Engineer: What surface of the target does this binder cover?

Analyst: The target is a lysozyme inhibitor LprI family protein from Kosakonia. The binder covers two loops, one early in the chain and one late, along with parts of the adjoining helices.

Engineer: Here is the target sequence: MKRLPPLLFLLSLLPSISDAMPLHIGSELQHCLSLPAYGHDIDTQETCKSELVKSSTDSLNHAVHLLHENIASNYDDPYRLNDSEGKKIKDIFWENFQESQQAWVISRDKLCTANAALVGEWAASRDEIKTQCILDQNRDRQQFIKMTWLK

And here is the starting minibinder, 72 residues long: NPEIDSLLRQLEGLAEAATEPDERLGTEQATRFIKNNAADPGLTDEQKDSIIYMLKMEITHYQKKIAEAAAQ

Folding the sequences together gives this model.
Amino acid sequence: MKRLPPLLFLLSLLPSISDAMPLHIGSELQHCLSLPAYGHDIDTQETCKSELVKSSTDSLNHAVHLLHENIASNYDDPYRLNDSEGKKIKDIFWENFQESQQAWVISRDKLCTANAALVGEWAASRDEIKTQCILDQNRDRQQFIKMTWLK
Amino acid sequence: NPEIDSLLRQLEGLAEAATEPDERLGTEQATRFIKNNAADPGLTDEQKDSIIYMLKMEITHYQKKIAEAAAQ
């Protein structure tokens, strides 16, 4: 099949439920959990997990930085015609995008807390489920930014 | 999935070994929750790997709790 019907294209825009699962613990986080719990001058579970979260956050922030640079370079025109002293397109975009991104971070944290709450007090893996959710959400968010504005 | 089935049986066995109510209830709830999630016929290989890893974590966790309770 070289192409989908238009209706099936609309269905493909929904979040991919088959790629999301509340019990996701990915291979990178599983690797961290295979390391020693404690130690001096070695990689531990905590240092490995901390670096995963940091790397994920840095990668997302880098995508946001590239977006800012791209918008600033390409949208330096006035927002209103014949208003050369008025607001620039780039500034309106960036002000609103920053607020949107800040709200998204809060929403991500609440979503991942909700996902982790699906396991009860019995779960030793609750924190790992929450951590993996944050990593997955950051990856999806930076992919969305790239596909929408950084092609 | 034979590995998931085997790990679920191990977790069930820990409920029988548990001397404290919280450990027994925890292993029983873990087994029920994971069995229900593993019954989804649409699981990907990555989702199955996640279930396997979670089972190993919970088995290790409850083995430790049961051993600690026995040492008191």

How certain is what follows?

Analyst: All structures and outcomes here are computed predictions, plausible but untested by experiment. Each round makes swaps in the binder and is compared with the running best, initially the starting design.

Engineer: How does F33->V + Y53->F fare?

Analyst: It is about level by the score, so the start stays. On helix 2, F33 lies against target L23, L118, V119 and W122, while valine reaches only the leucines. On helix 3, F53 keeps tyrosine's contacts with target Q30 and L33 and adds I25. A loss and a gain may be cancelling.

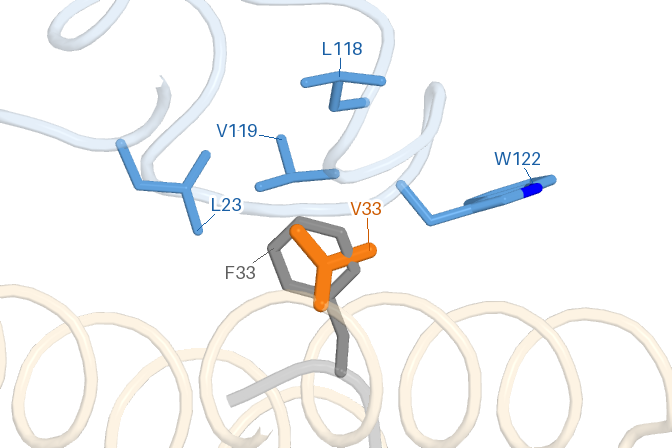
F33->V, with the old side chain gray, the new one orange, and target L23, L118, V119 and W122 blue. Each close-up shows one of several predicted models, with close polar atoms joined by dashes; only those that persist from model to model count as bonds in the text.

Engineer: What about Q47->L + E58->H?

Analyst: That is far inferior by the score. Both sit on helix 3, where Q47 hydrogen-bonds to the backbone of target S18, and E58 to the backbone of target A124 and S125 and to the S125 side chain. The variant cannot be placed reliably, perhaps because those bonds are disrupted.

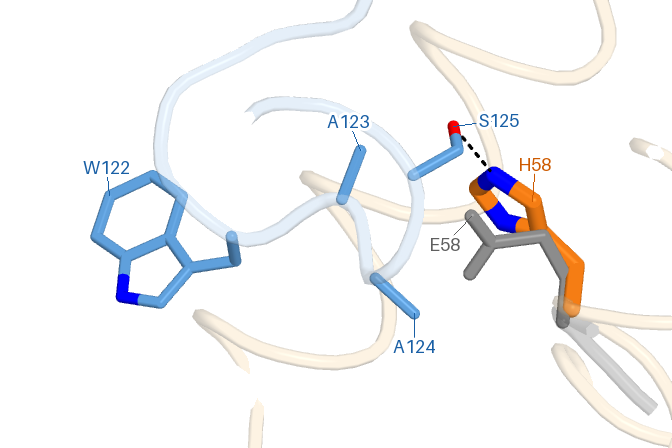
E58->H beside target W122, A123, A124 and S125.

Engineer: And Y53->F + M54->V?

Analyst: By the score it is far superior, and it becomes the running best. F53 again adds target I25. Next door, methionine touches target L23, V119, W122 and I129, whereas valine touches L23 and S125. Binder F33 now reaches target I129, and binder N37 bonds to the backbone of target L23. A shorter side chain may let the helices settle better, though neither swap is isolated.

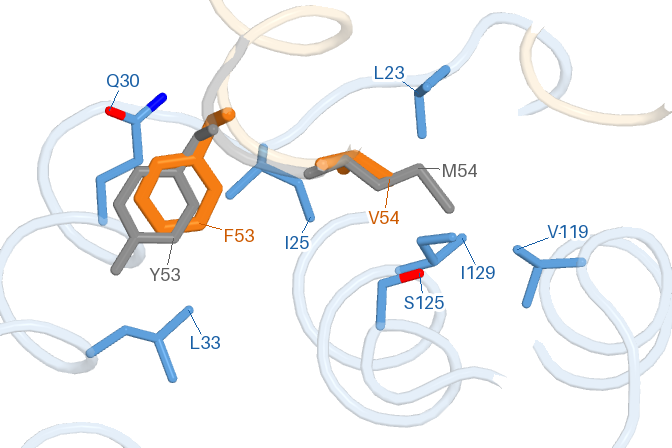
Y53->F + M54->V among target L23, I25, Q30, L33, V119, S125 and I129.

Engineer: What does I51->V do?

Analyst: The score is essentially unchanged, and the swap is not kept. Isoleucine on helix 3 rests against target L23, which the shorter valine only grazes. That contact seems to matter little.

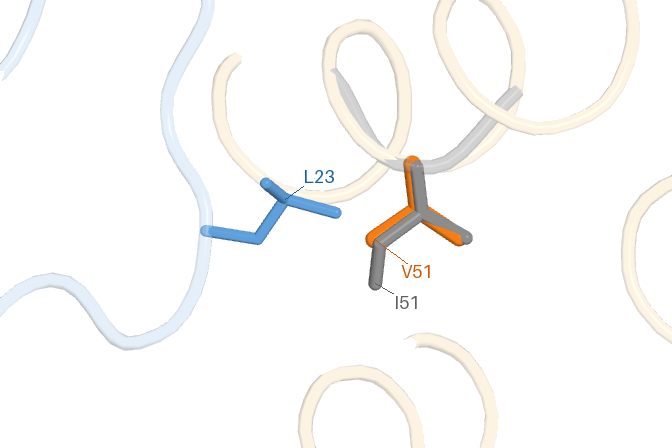
I51->V next to target L23.

Engineer: How about E58->Y?

Analyst: It is far inferior by the score, with no dependable placement. Glutamate's carboxylate can accept hydrogen bonds from the target backbone at A124 and S125, an arrangement that a bulky aromatic ring probably cannot reproduce.

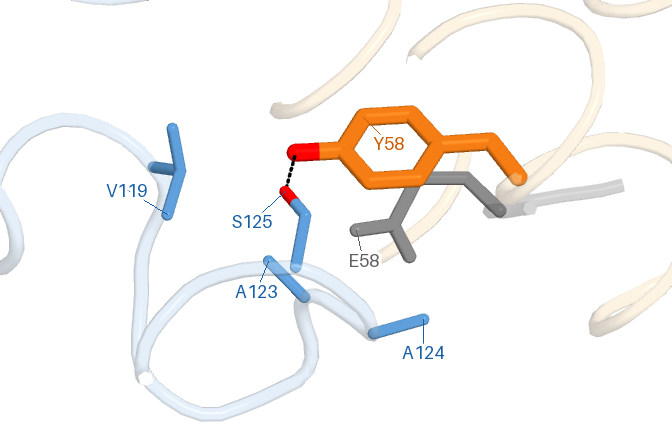
E58->Y near target V119, A123, A124 and S125.

Engineer: What comes of F53->Q + K65->D?

Analyst: The pair is inferior by the score. Glutamine keeps phenylalanine's neighbors, target I25, Q30 and L33, but a polar amide may suit that largely greasy patch less. Farther along helix 3, D65 hydrogen-bonds to target W122, which lysine only skims. Meanwhile, binder N37 loses its backbone bond to target L23.

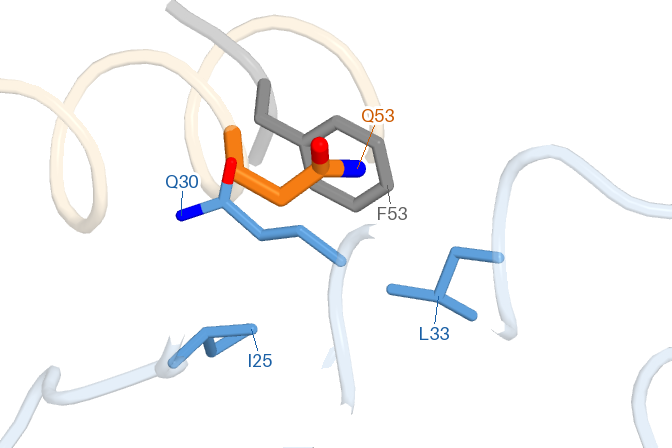
F53->Q with target I25, Q30 and L33.

Engineer: And Q47->V + E58->I?

Analyst: This round comes out far inferior by the score, and the binder's position is uncertain. In the running best, Q47 only brushes target P22 and L23, so suspicion falls on I58, whose side chain cannot form glutamate's hydrogen bonds.

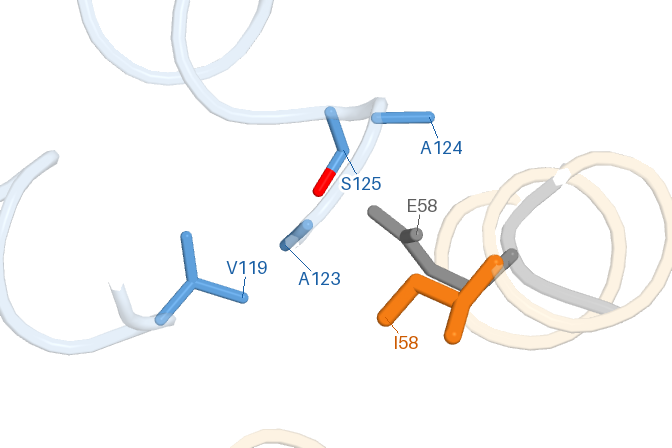
E58->I beside target V119, A123, A124 and S125.

Engineer: What happens with N37->L + S50->L?

Analyst: The score marks it far inferior, and no trustworthy complex emerges. N37 on helix 2 and S50 on helix 3 bond to the target backbone at L23 and I25, respectively. Leucine side chains can make neither bond and may crowd the loop, but either swap could be responsible.

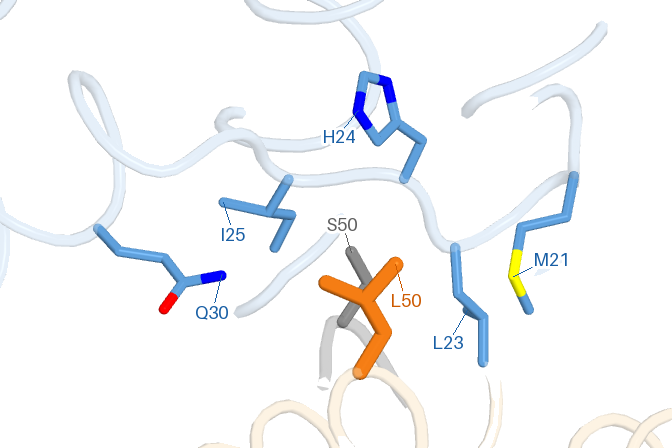
S50->L among target M21, L23, H24, I25 and Q30.

Engineer: How does E46->Y + E58->Y compare?

Analyst: It is far inferior by the score and lacks a reliable placement. E46 on helix 3 ordinarily hydrogen-bonds to target H24. Since E58->Y already does such damage alone, this says little about position 46.

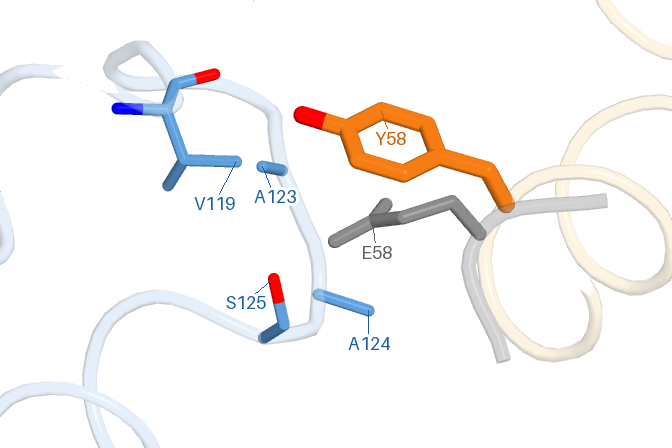
E58->Y, with the variant laid onto the earlier design's pose, near target V119, A123, A124 and S125.

Engineer: What about G26->L + V54->F?

Analyst: Far inferior by the score, with the docking unresolved. G26 on helix 2 lies at the fringe of target W122, and V54 fits against target L23 and S125. Both swaps add considerable bulk, so crowding at either site is plausible.

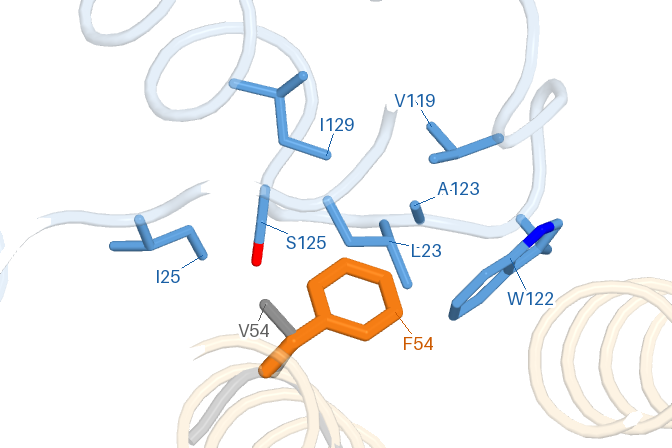
V54->F among target L23, I25, V119, W122, S125 and I129.

Engineer: And F33->V + D49->K?

Analyst: That variant is inferior by the score. Valine keeps target L23 and L118 but gives up the ring's reach to V119 and I129. Binder N37 and E46 also lose their hydrogen bonds to the target. Position 49 on helix 3 hardly meets target Q30 either way, so the missing ring seems the likelier cause, though the charge reversal may contribute.

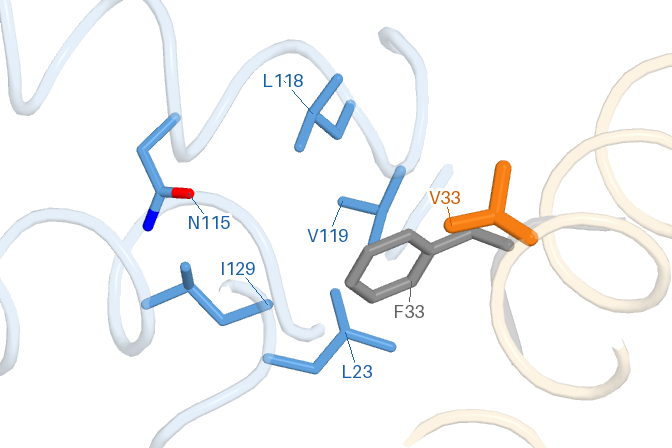
F33->V with target L23, N115, L118, V119 and I129.

Engineer: Where does A30->V + I51->N land?

Analyst: Roughly even by the score, so the running best stands. On helix 2, V30 meets target V119 more fully than alanine does, while N51 largely withdraws from target L23. Both positions may be tolerant, or the effects may offset.

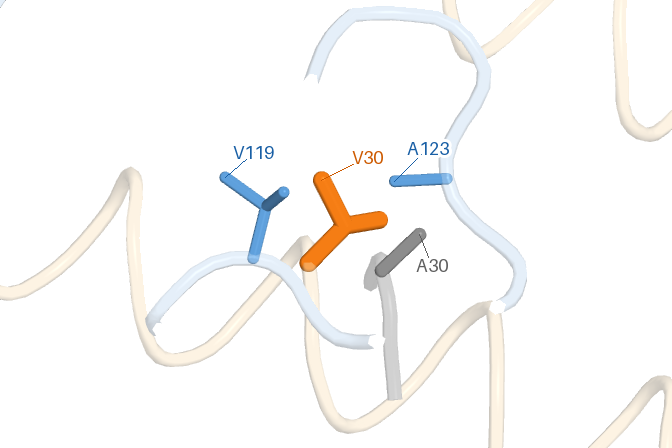
A30->V near target V119 and A123.

Engineer: What does Q29->L change?

Analyst: By the score, almost nothing, and it is not carried forward. Glutamine on helix 2 sits against target G120, whereas leucine only skims target L118 and V119. Binder L25 picks up target W122, possibly compensating.

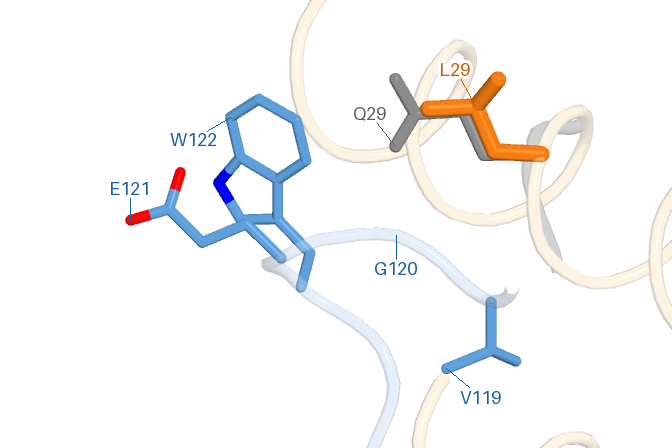
Q29->L beside target V119, G120, E121 and W122.

Engineer: How does E58->V fare?

Analyst: It proves far inferior by the score, with no settled position on the target. Valine is short and nonpolar, so it presumably leaves target A124 and S125 without their hydrogen-bond partner.

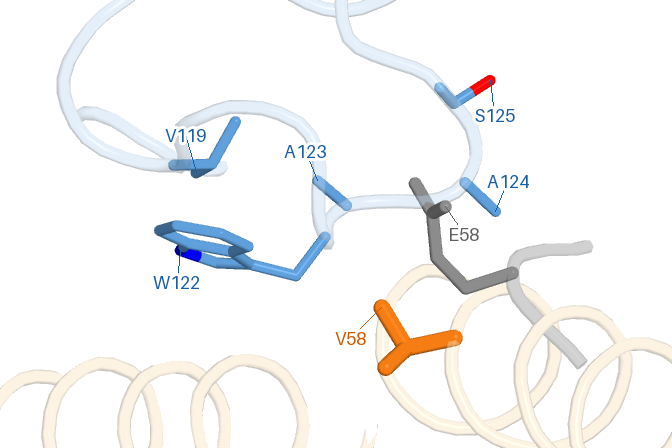
E58->V with target V119, W122, A123, A124 and S125.

Engineer: And F33->N + E58->D?

Analyst: The result is far inferior by the score, and its geometry is uncertain. Aspartate keeps the charge but is one carbon shorter, and may fall short of target A124 and S125. However, asparagine also removes the ring from target L23, L118, V119 and I129, so the causes cannot be separated.

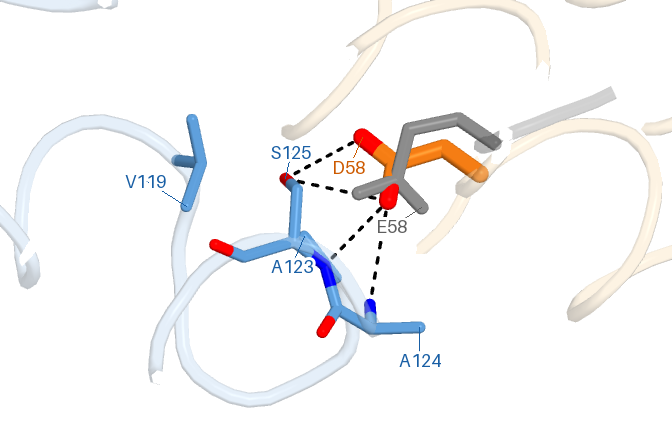
E58->D near target V119, A123, A124 and S125.

Engineer: What about D40->I?

Analyst: It is superior by the score and joins the running best. Aspartate in this binder loop has no lasting contact with the target, while isoleucine lies against target M21. Covering that nonpolar side chain probably explains the gain. Binder N37 also reaches target M21, binder F33 adds target P22, and binder I34 meets target L23.

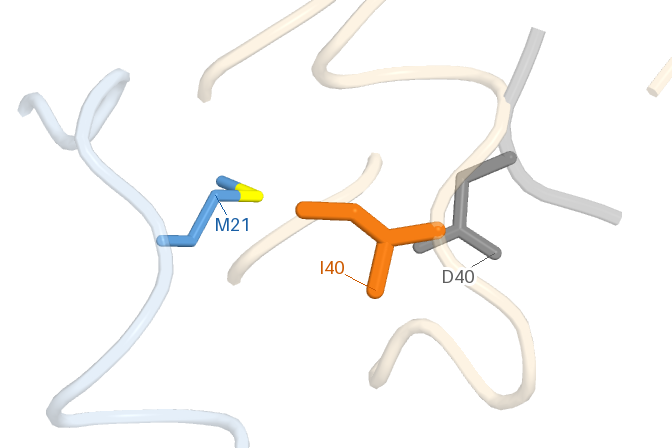
D40->I next to target M21.

Engineer: What comes of D22->N + I51->V?

Analyst: By the score the pair is superior, and both swaps are carried forward. On helix 2, N22 rests against target W122 just as aspartate does. V51 keeps target L23 but loses M21, and binder Y62 loses its bond to the backbone of target W122. These contacts don't explain the gain. Removing the charge at 22 may help, since I51->V alone is neutral, but that comparison involves an earlier design.

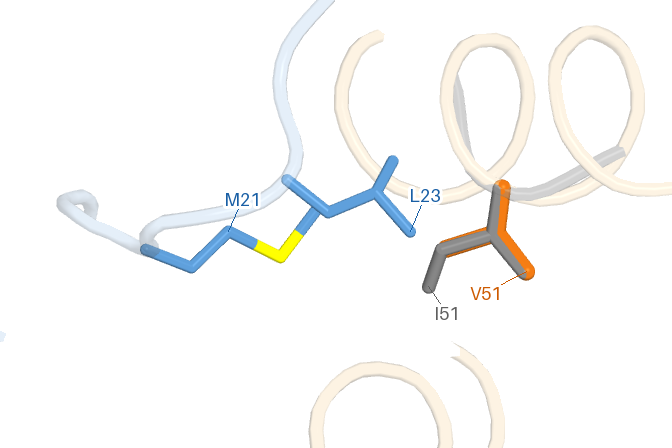
I51->V beside target M21 and L23.

Engineer: How about E23->K + V54->I?

Analyst: It ranks far inferior by the score. Lysine on helix 2 leans on target W122, which glutamate only grazes. I54 keeps target L23 and I25 but trades S125 for I129. Binder F33 loses target I129, and binder N37 loses its backbone bond to target L23. The extra carbon may displace these neighbors, though the charge reversal could also matter.

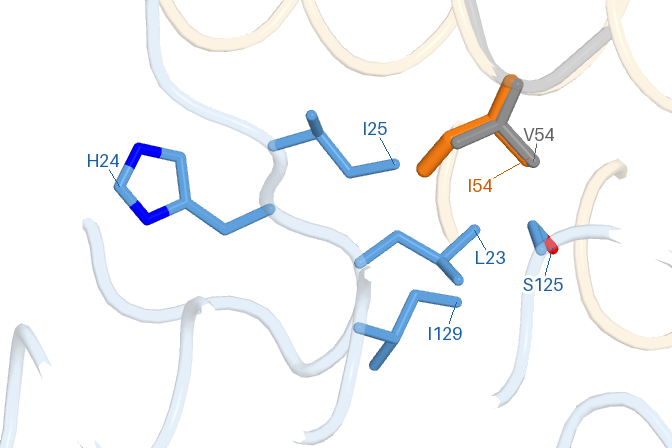
V54->I among target L23, H24, I25, S125 and I129.

Engineer: And F33->M + S50->V?

Analyst: That is far inferior by the score, with no credible placement. Flexible methionine replaces a ring spanning target P22, L23, L118, V119 and I129, and valine lacks the hydroxyl that bonds to the backbone of target I25. Either loss could be to blame.

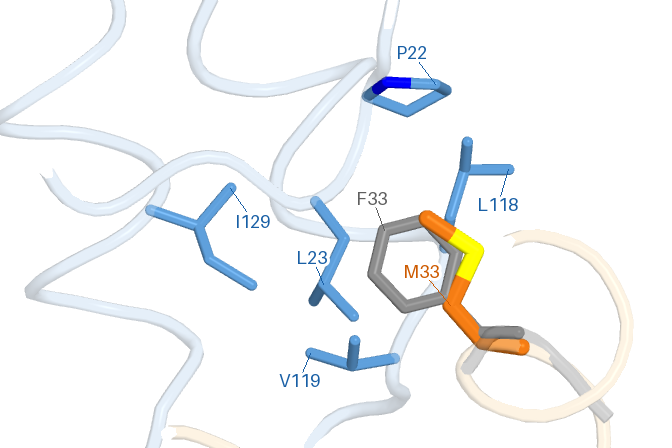
F33->M with target P22, L23, L118, V119 and I129.

Engineer: Which design is best overall?

Analyst: The one carrying D22->N + D40->I + I51->V + Y53->F + M54->V. It is far superior to the start by the score, and its interface is predicted with confidence.

Its sequence is: NPEIDSLLRQLEGLAEAATEPNERLGTEQATRFIKNNAAIPGLTDEQKDSVIFVLKMEITHYQKKIAEAAAQ

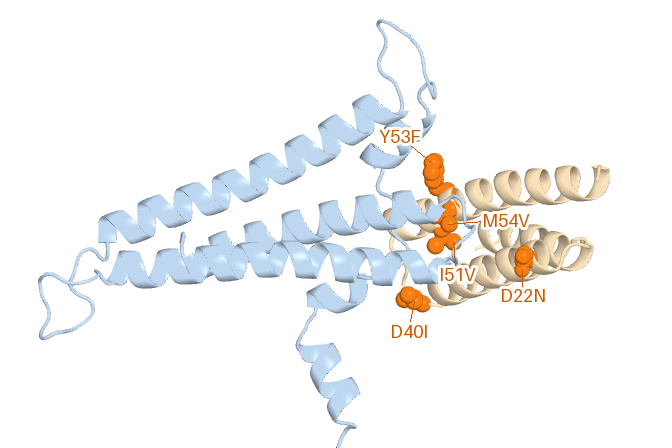
The whole final complex, with the target pale blue, the binder pale orange, and side chains that differ from the start as orange spheres.

Engineer: So what does this target want from a binder?

Analyst: The predictions favor a nonpolar center flanked by hydrogen bonds to the target's backbone. The clearest preference is glutamate at binder position 58, facing target A124 and S125. Small polar side chains at binder N37 and S50 appear to serve target L23 and I25 similarly, though that evidence comes from paired swaps.

For packing, they favor phenylalanine at binder 33 to bridge the two target segments, phenylalanine at 53 against target I25 and L33, and compact valine at 54, again judging from pairs. Isoleucine at binder 40, over target M21, helps on its own, and neutral asparagine at binder 22 may suit target W122. Binder positions 29, 30 and 51 seem to tolerate the changes tried.

The predictions argue against replacing binder E58, putting nonpolar side chains at 37 or 50, giving up the rings at 33 or 53, and enlarging 54 beyond valine.